Client: My target is a putative 4-hydroxybenzoyl CoA thioesterase from Pseudomonadota: MIYRRKVPIEFNHCDPAGIVFYPRYFEMTNSMVENFFREVMDYPFARMMSEGVGTPTVKIEMEFRAPSRLGEVLDWALIVRRIGRTSARLRVSAHGGTELRLNGDLTLVFASLTGKALPWPDSIWSRLETIRQREPNEPA

The starting antibody Fv is: VH: QVQLVQSGAEVKKPGASVKVSCKASGYTFTDYIIHWVRQAPGQRLEWMGDILKSNEVLGYNQKFKGRVTITRDTSASTAYMELSSLRSEDTAVYYCARFEKGSFASWGQGTLVTVSS VL: DIVMTQSPLSLPVTPGEPASISCRSRQSLLFDDDINRLAWYLQKPGQSPQLLIYKASNRFSGVPDRFSGSGSGTDFTLKISRVEAEDVGVYYCFQFGSKSYTFGGGTKLEIK

This is the structural model for those sequences.
Amino acid sequence: MIYRRKVPIEFNHCDPAGIVFYPRYFEMTNSMVENFFREVMDYPFARMMSEGVGTPTVKIEMEFRAPSRLGEVLDWALIVRRIGRTSARLRVSAHGGTELRLNGDLTLVFASLTGKALPWPDSIWSRLETIRQREPNEPA
Amino acid sequence: QVQLVQSGAEVKKPGASVKVSCKASGYTFTDYIIHWVRQAPGQRLEWMGDILKSNEVLGYNQKFKGRVTITRDTSASTAYMELSSLRSEDTAVYYCARFEKGSFASWGQGTLVTVSS
Amino acid sequence: DIVMTQSPLSLPVTPGEPASISCRSRQSLLFDDDINRLAWYLQKPGQSPQLLIYKASNRFSGVPDRFSGSGSGTDFTLKISRVEAEDVGVYYCFQFGSKSYTFGGGTKLEIK
């Protein structure tokens, strides 16, 4: 399964040359994760917080392949690569048209608000496993 | 208490379609995935597919490629399975089941679909 | 699809005696998260399947402790320590280790 979002590049994302300042991609990456949990997992961050848990990112590795400019609309994609007992590994990418602009690998940990790693609730684990198993563009 | 209640038995002719419903209760419908499993007379259980989210996350047994459509209506807490271009070998009991703990812990009562001319 | 092979196909048992059912997968169902992606079901005559064992070795709530599951990777076993009359039916193993899920061919347990 590929989770996709279109993200417009706005003035606040850019340096004075109108090119995305790289820390803004991390904000967009976090938005991808948040919206994935809201839209696909039916487990929005607000619900996690009310339950005393969250999914802190404990590792991120990003490769920046080409610049993005003010006024572009990027096609972001997120996939679930791997699920551990208390963790998940995600991959993100962003394209401008057919051109790859960045890709990244993230590791999330399911944790209490005090930072203690917790096993995924069964309903969440089951949904993440299902999503991981679905390859892109797999028809009926 | 988790319950899955399916629509009643159906008799169909070859080439027709059938749509089986599965109404869920006793839990938050979107927390778990409903799968479809069938069993022809004297045969093993056969997984057909599932849907996590309407039309976006689909799993299908390739055996049914192009013939099976799985949908859901979250407001009605109901899952649907439609099998088209029915053949006599599609005669089976069709089950819905809730996936949890890497397994099907809750099953519907089954819907007999008979395909005969 | 991962081919699942059960043996025996038919298992006549005297009440009170133990029973053992084997399930073998063509591919490992154990991933690096230490979860074996295998379950066992009993289908009694005229009924929907009922879950016995999930993730290879965990007994589902309400299942008698005479049922146990063991094995890892490609070889799995369901054991019944003392068969009772109510245990009659067809036993299926089930894998979710790939994007297409499969059941074993079934083992019919009968009382002699």

How does it sit?

Consultant: All structures and binding effects here are computed, not measured. Numbering is sequential along each chain; antibody residues are marked heavy or light, and the rest are the target's.

The Fv lies along a target helix. Heavy Y32, I33 and F99 rest against target S123, S126, R127 and T130, while light I35, K55 and F96 surround target W125. Salt bridges link heavy D31 to target R127, light D32 to target R82, and light R37 to target E129.

Client: How does heavy E56→M alter recognition of the target?

Consultant: Predicted recognition improves, and this mutant becomes the working design. The glutamate only grazes target M1, while methionine brushes V40 too. A flexible, uncharged side chain probably suits these nonpolar neighbours better.

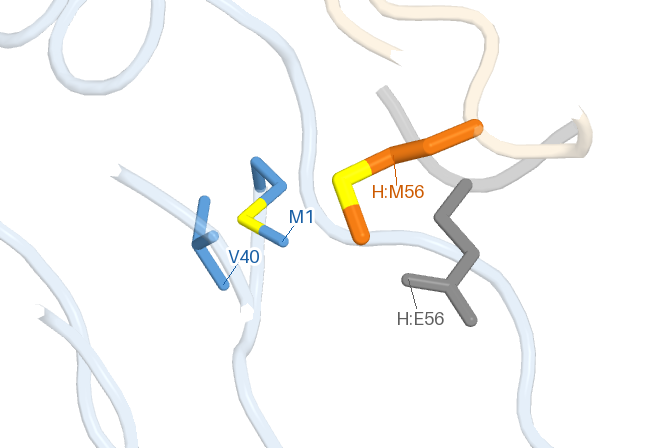
Heavy E56→M beside target M1 and V40, with the old side chain gray, the new one orange and target residues blue. In every panel, a dashed line is a polar contact in that particular model; a bond that most other predictions lack is treated as absent in the text.

Client: Is binding enhanced by light D32→F + R37→L + F96→Y + Y101→F?

Consultant: No, it is predicted to fall sharply. The mutant cannot be placed reliably, so its contacts are unknown. It removes the charges that pair with target R82 and E129, and the hydroxyl available to Q133. These losses may matter, but their effects cannot be separated.

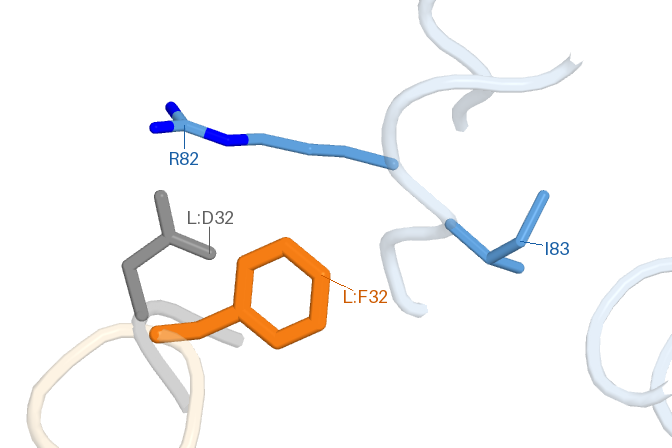
Light D32→F, laid onto the earlier design's pose, with target R82 and I83.

Client: Is it true that heavy Y32→H would leave binding unaffected?

Consultant: No, modelled binding drops. Both rings lie against target S123, though heavy L52 loses contact with target I131. The smaller histidine may fill the site less well.

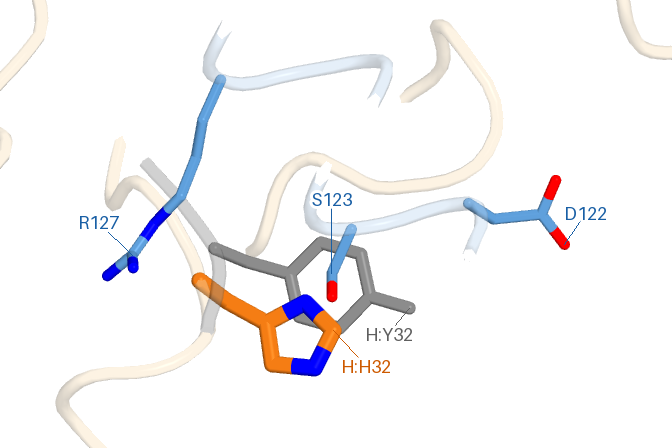
Heavy Y32→H with target D122, S123 and R127.

Client: What's heavy T30→R + K53→V + K101→N + light Y101→Q likely to do to binding?

Consultant: Likely diminish it, by the prediction. Heavy R30 gains a salt bridge to target D42 but lacks the backbone bond to R127. Heavy V53 gives up lysine's links to target E39 and D42. Heavy N101 loses a backbone bond to target D122, and light Q101 keeps the hydrogen bond to target Q133 without the ring's packing. The losses plausibly outweigh the gain.

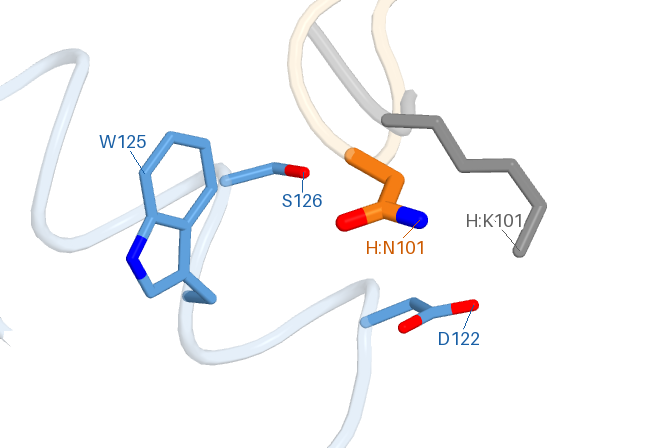
Heavy K101→N with target D122, W125 and S126.

Client: How does heavy F99→L alter recognition?

Consultant: Computed recognition worsens greatly. Leucine still meets target S126, but packing is lost between heavy L52 and target I131, and between light F96 and target E129. Other contacts appear, so the size of the drop is not fully explained; the ring may brace neighbouring loops.

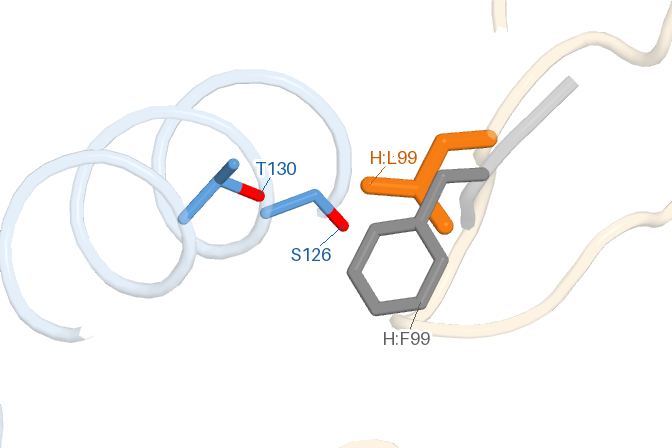
Heavy F99→L with target S126 and T130.

Client: Is binding enhanced by heavy M56→I + light D33→S?

Consultant: No, predicted binding is diminished. Isoleucine skims target M1 and V40 as methionine does, while serine loses aspartate's faint touch on target I83. Such small contact changes leave the result unexplained.

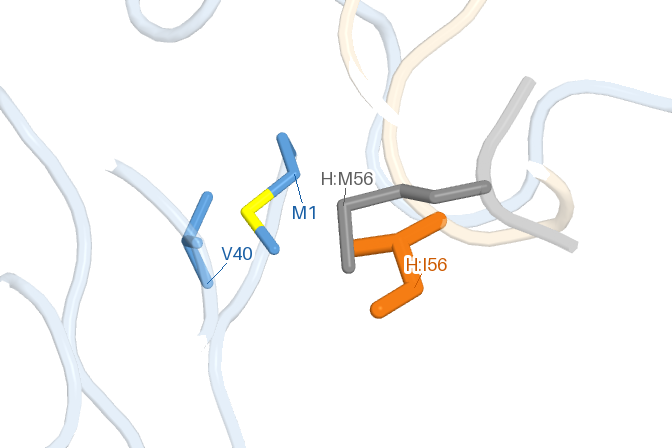
Heavy M56→I with target M1 and V40.

Client: Would heavy I33→Y + M56→F leave binding unaffected?

Consultant: No, a steep drop is predicted. Tyrosine retains the contacts with target R127 and T130, and phenylalanine spreads across M1, Y3, E39 and V40, well beyond methionine's reach. Yet heavy L52 comes off target I131, so the added bulk may disturb the fit.

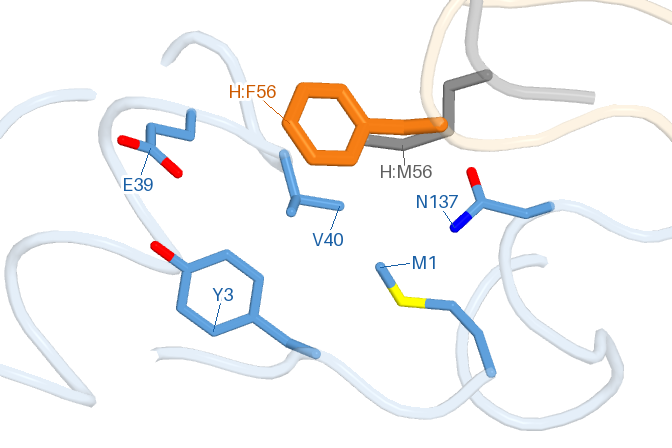
Heavy M56→F with target M1, Y3, E39, V40 and N137.

Client: What's heavy Y32→K likely to do?

Consultant: It is expected to weaken binding. Tyrosine packs against target S123, whereas lysine only grazes S123 and R127. Neighbouring heavy D31 loses its salt bridges to target R47 and R127, perhaps because the new positive charge disrupts that network.

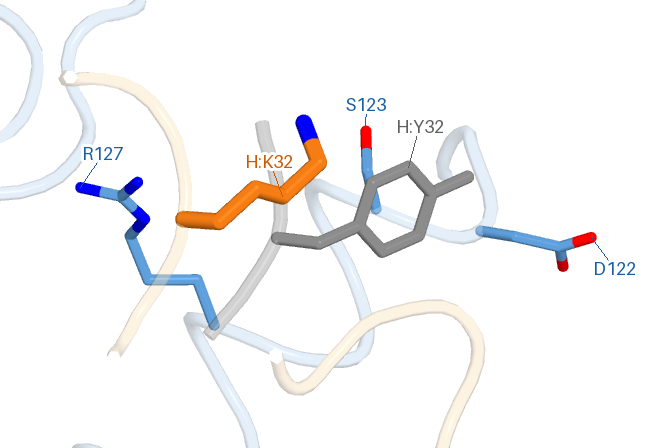
Heavy Y32→K with target D122, S123 and R127.

Client: How does heavy H35→Q + E100→H + light I35→V + R37→T alter recognition?

Consultant: Predicted recognition is far worse, with no dependable placement. Before mutation, heavy H35 brushes target R134, heavy E100 sits near like-charged target D122, and light I35 covers target W125. Both mutants without a reliable pose remove the salt bridge from light R37 to target E129, which is suggestive, but neither isolates it.

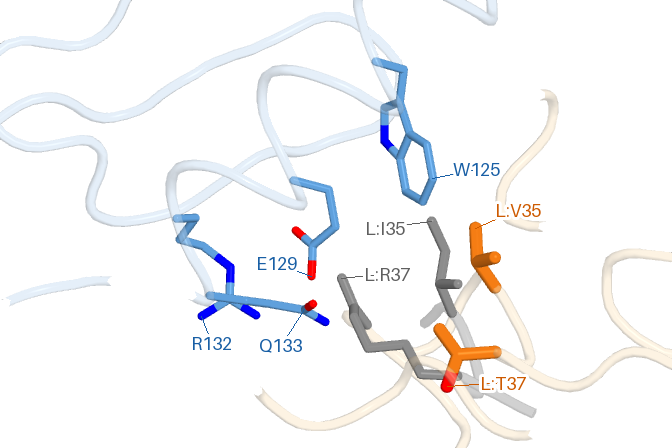
Light R37→T + I35→V with target W125, E129, R132 and Q133.

Client: Is binding enhanced by light F31→L + I35→L?

Consultant: Yes, modelled binding is enhanced, and both mutations join the working design. Light L31 touches target R132 less than phenylalanine does, light L35 keeps the contact with target W125, and light F96 loses packing on target E129. Leucine may fit the tryptophan better, but the contacts do not explain the gain.

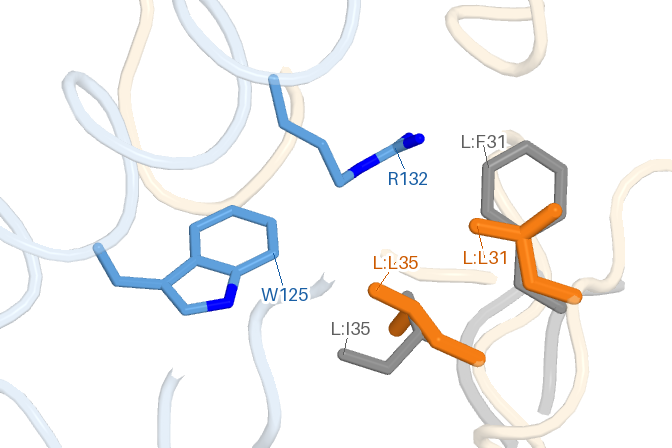
Light F31→L + I35→L with target W125 and R132.

Client: Is it true that heavy T30→S + Y32→V + L58→F + light G97→N would leave binding unaffected?

Consultant: No, computed binding drops heavily. Heavy V32 loses the ring's packing on target D122 and S123, and heavy S30 loses the backbone bond to target R127. Heavy F58, like leucine, hardly reaches target R134. Light N97 adds a backbone bond to target R132, apparently too little to compensate.

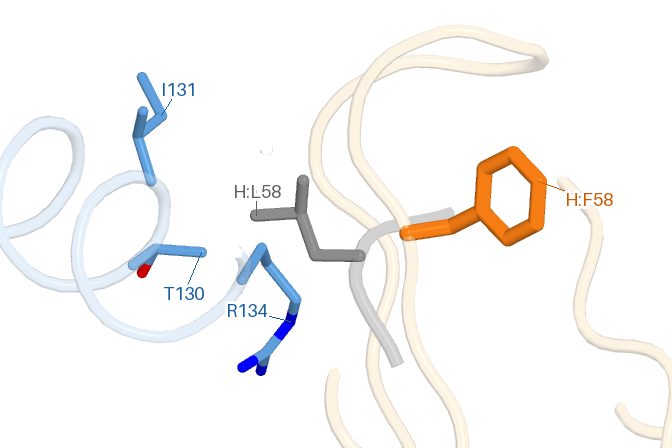
Heavy L58→F with target T130, I131 and R134.

Client: What's light S100→P likely to do to binding?

Consultant: Diminish it, the prediction says. Neither residue holds a lasting target contact, but the Fv shifts, breaking salt bridges from heavy D31 and D50 to target R127 and R134, respectively. Proline's rigid backbone may reshape the loop.

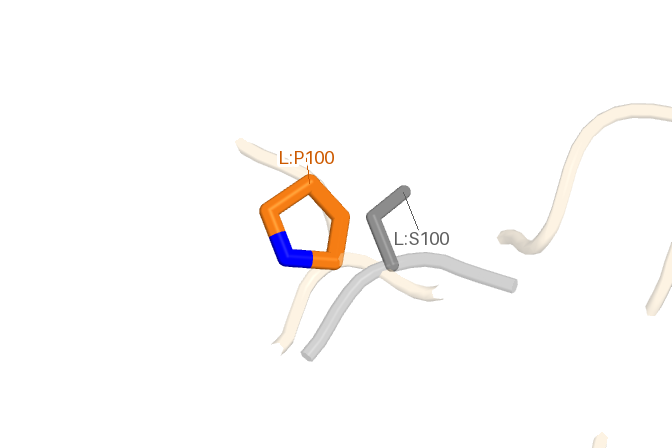
Light S100→P, with no target residue near enough to draw.

Client: How does heavy I33→V + S103→G + A105→G + light G97→L alter recognition?

Consultant: Predicted recognition improves, and all four enter the working design. Valine keeps isoleucine's contacts with target R127 and T130, and heavy 103 and 105 remain off the target. Light 97 goes from grazing target Q133 to a backbone bond with R132.

The Fv resettles, letting heavy Y32 hydrogen-bond to target D122 and pack against S126, although heavy D50 loses its bridge to target R134. The smaller side chains may permit this shift, but no single mutation can take the credit.

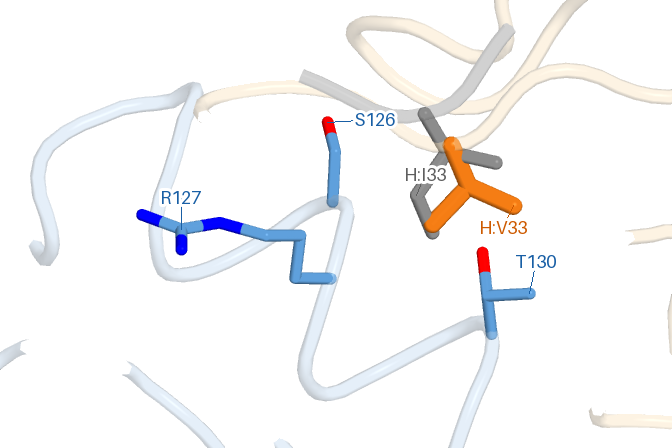
Heavy I33→V with target S126, R127 and T130.

Client: Is binding enhanced by heavy D31→N + Y32→F + light K55→P + L97→R?

Consultant: No, it is predicted to be greatly diminished. Asparagine lacks the charge to bridge to target R127, phenylalanine lacks the hydroxyl for D122, and proline loses lysine's contact with W125. Arginine preserves the backbone bond to R132. Even similar shapes can discard useful chemistry, though each mutation's share is unknown.

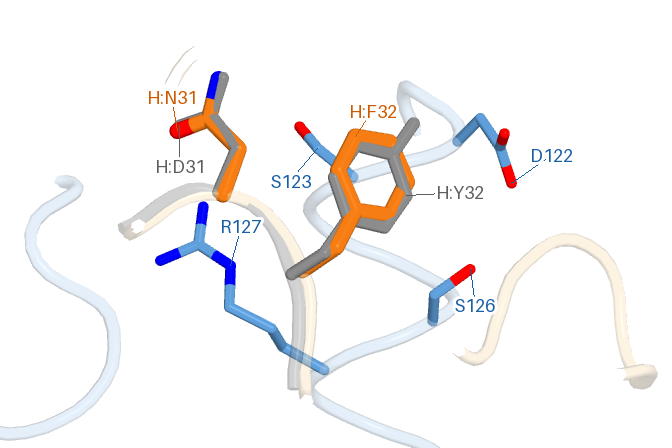
Heavy Y32→F + D31→N with target D122, S123, S126 and R127.

Client: Would heavy Y32→V alone leave binding unaffected?

Consultant: No, modelled binding falls sharply. Valine keeps none of tyrosine's contacts with target D122, S123 and S126, and heavy D31 loses its hold on target S123 and R127. The tyrosine seems both to grip the helix and to position its neighbour.

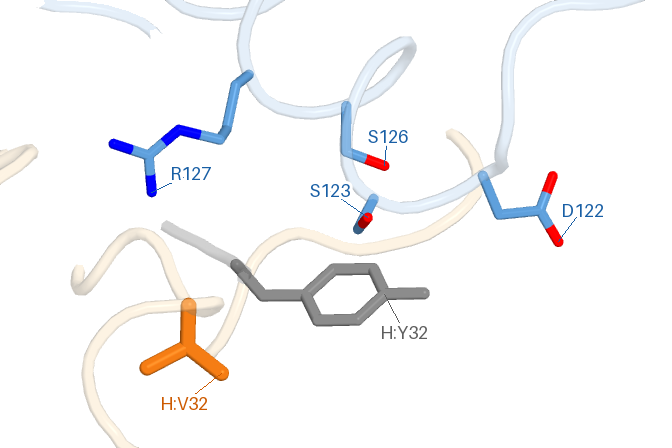
Heavy Y32→V with target D122, S123, S126 and R127.

Client: What's heavy K53→F + light F96→I + L97→M + S98→Y likely to do?

Consultant: It is expected to weaken binding severely. Heavy F53 lies against target V40 and D42 but cannot reproduce lysine's salt bridge to D42 or hydrogen bond to the E39 backbone. Light I96 and M97 lose backbone bonds to target R132. New packing from light Y98 onto target E135 and P136 apparently cannot replace those polar links.

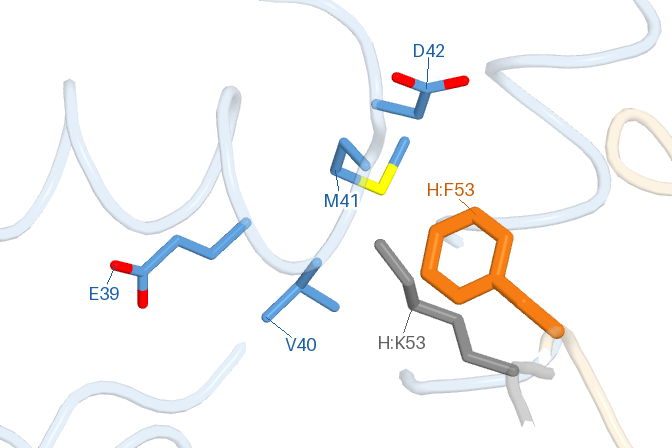
Heavy K53→F with target E39, V40, M41 and D42.

Client: Which design comes out best overall?

Consultant: The one carrying heavy I33→V + E56→M + S103→G + A105→G + light F31→L + I35→L + G97→L. Its predicted binding is far better than the start's, with a confidently modelled interface: VH: QVQLVQSGAEVKKPGASVKVSCKASGYTFTDYVIHWVRQAPGQRLEWMGDILKSNMVLGYNQKFKGRVTITRDTSASTAYMELSSLRSEDTAVYYCARFEKGGFGSWGQGTLVTVSS VL: DIVMTQSPLSLPVTPGEPASISCRSRQSLLLDDDLNRLAWYLQKPGQSPQLLIYKASNRFSGVPDRFSGSGSGTDFTLKISRVEAEDVGVYYCFQFLSKSYTFGGGTKLEIK

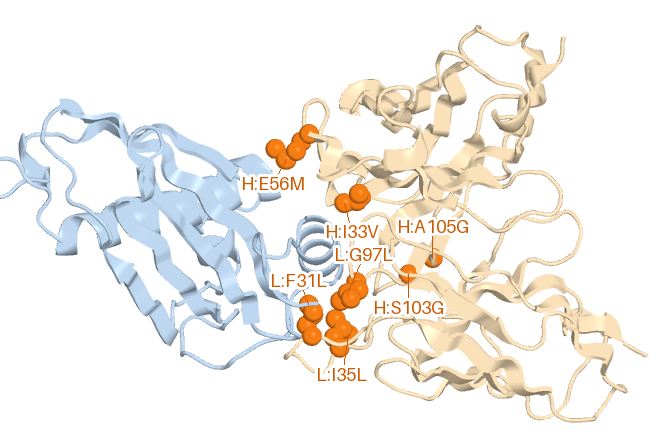
The whole final complex, with the target pale blue, the binder pale orange and side chains that differ from the start as orange spheres.

Client: What does this target want from a binder?

Consultant: The predictions most clearly favor two aromatics against the helix: heavy Y32 by target D122, S123 and S126, and heavy F99 by target S126 and E129. They also prefer methionine to glutamate at heavy 56, beside target M1 and V40.

With less certainty, since these mutations come in groups, they favor modest aliphatic side chains at heavy 33 against target R127 and T130, and leucines at light 31, 35 and 97, with light 35 covering target W125. They also favor keeping complementary charges: heavy D31 for target R127, heavy K53 for target D42, light D32 for target R82 and R89, and light R37 for target E129.

They argue against shrinking the two aromatics, trading charge pairs for hydrophobic bulk, placing rings at heavy 33 and 56 together, or putting proline at light 100.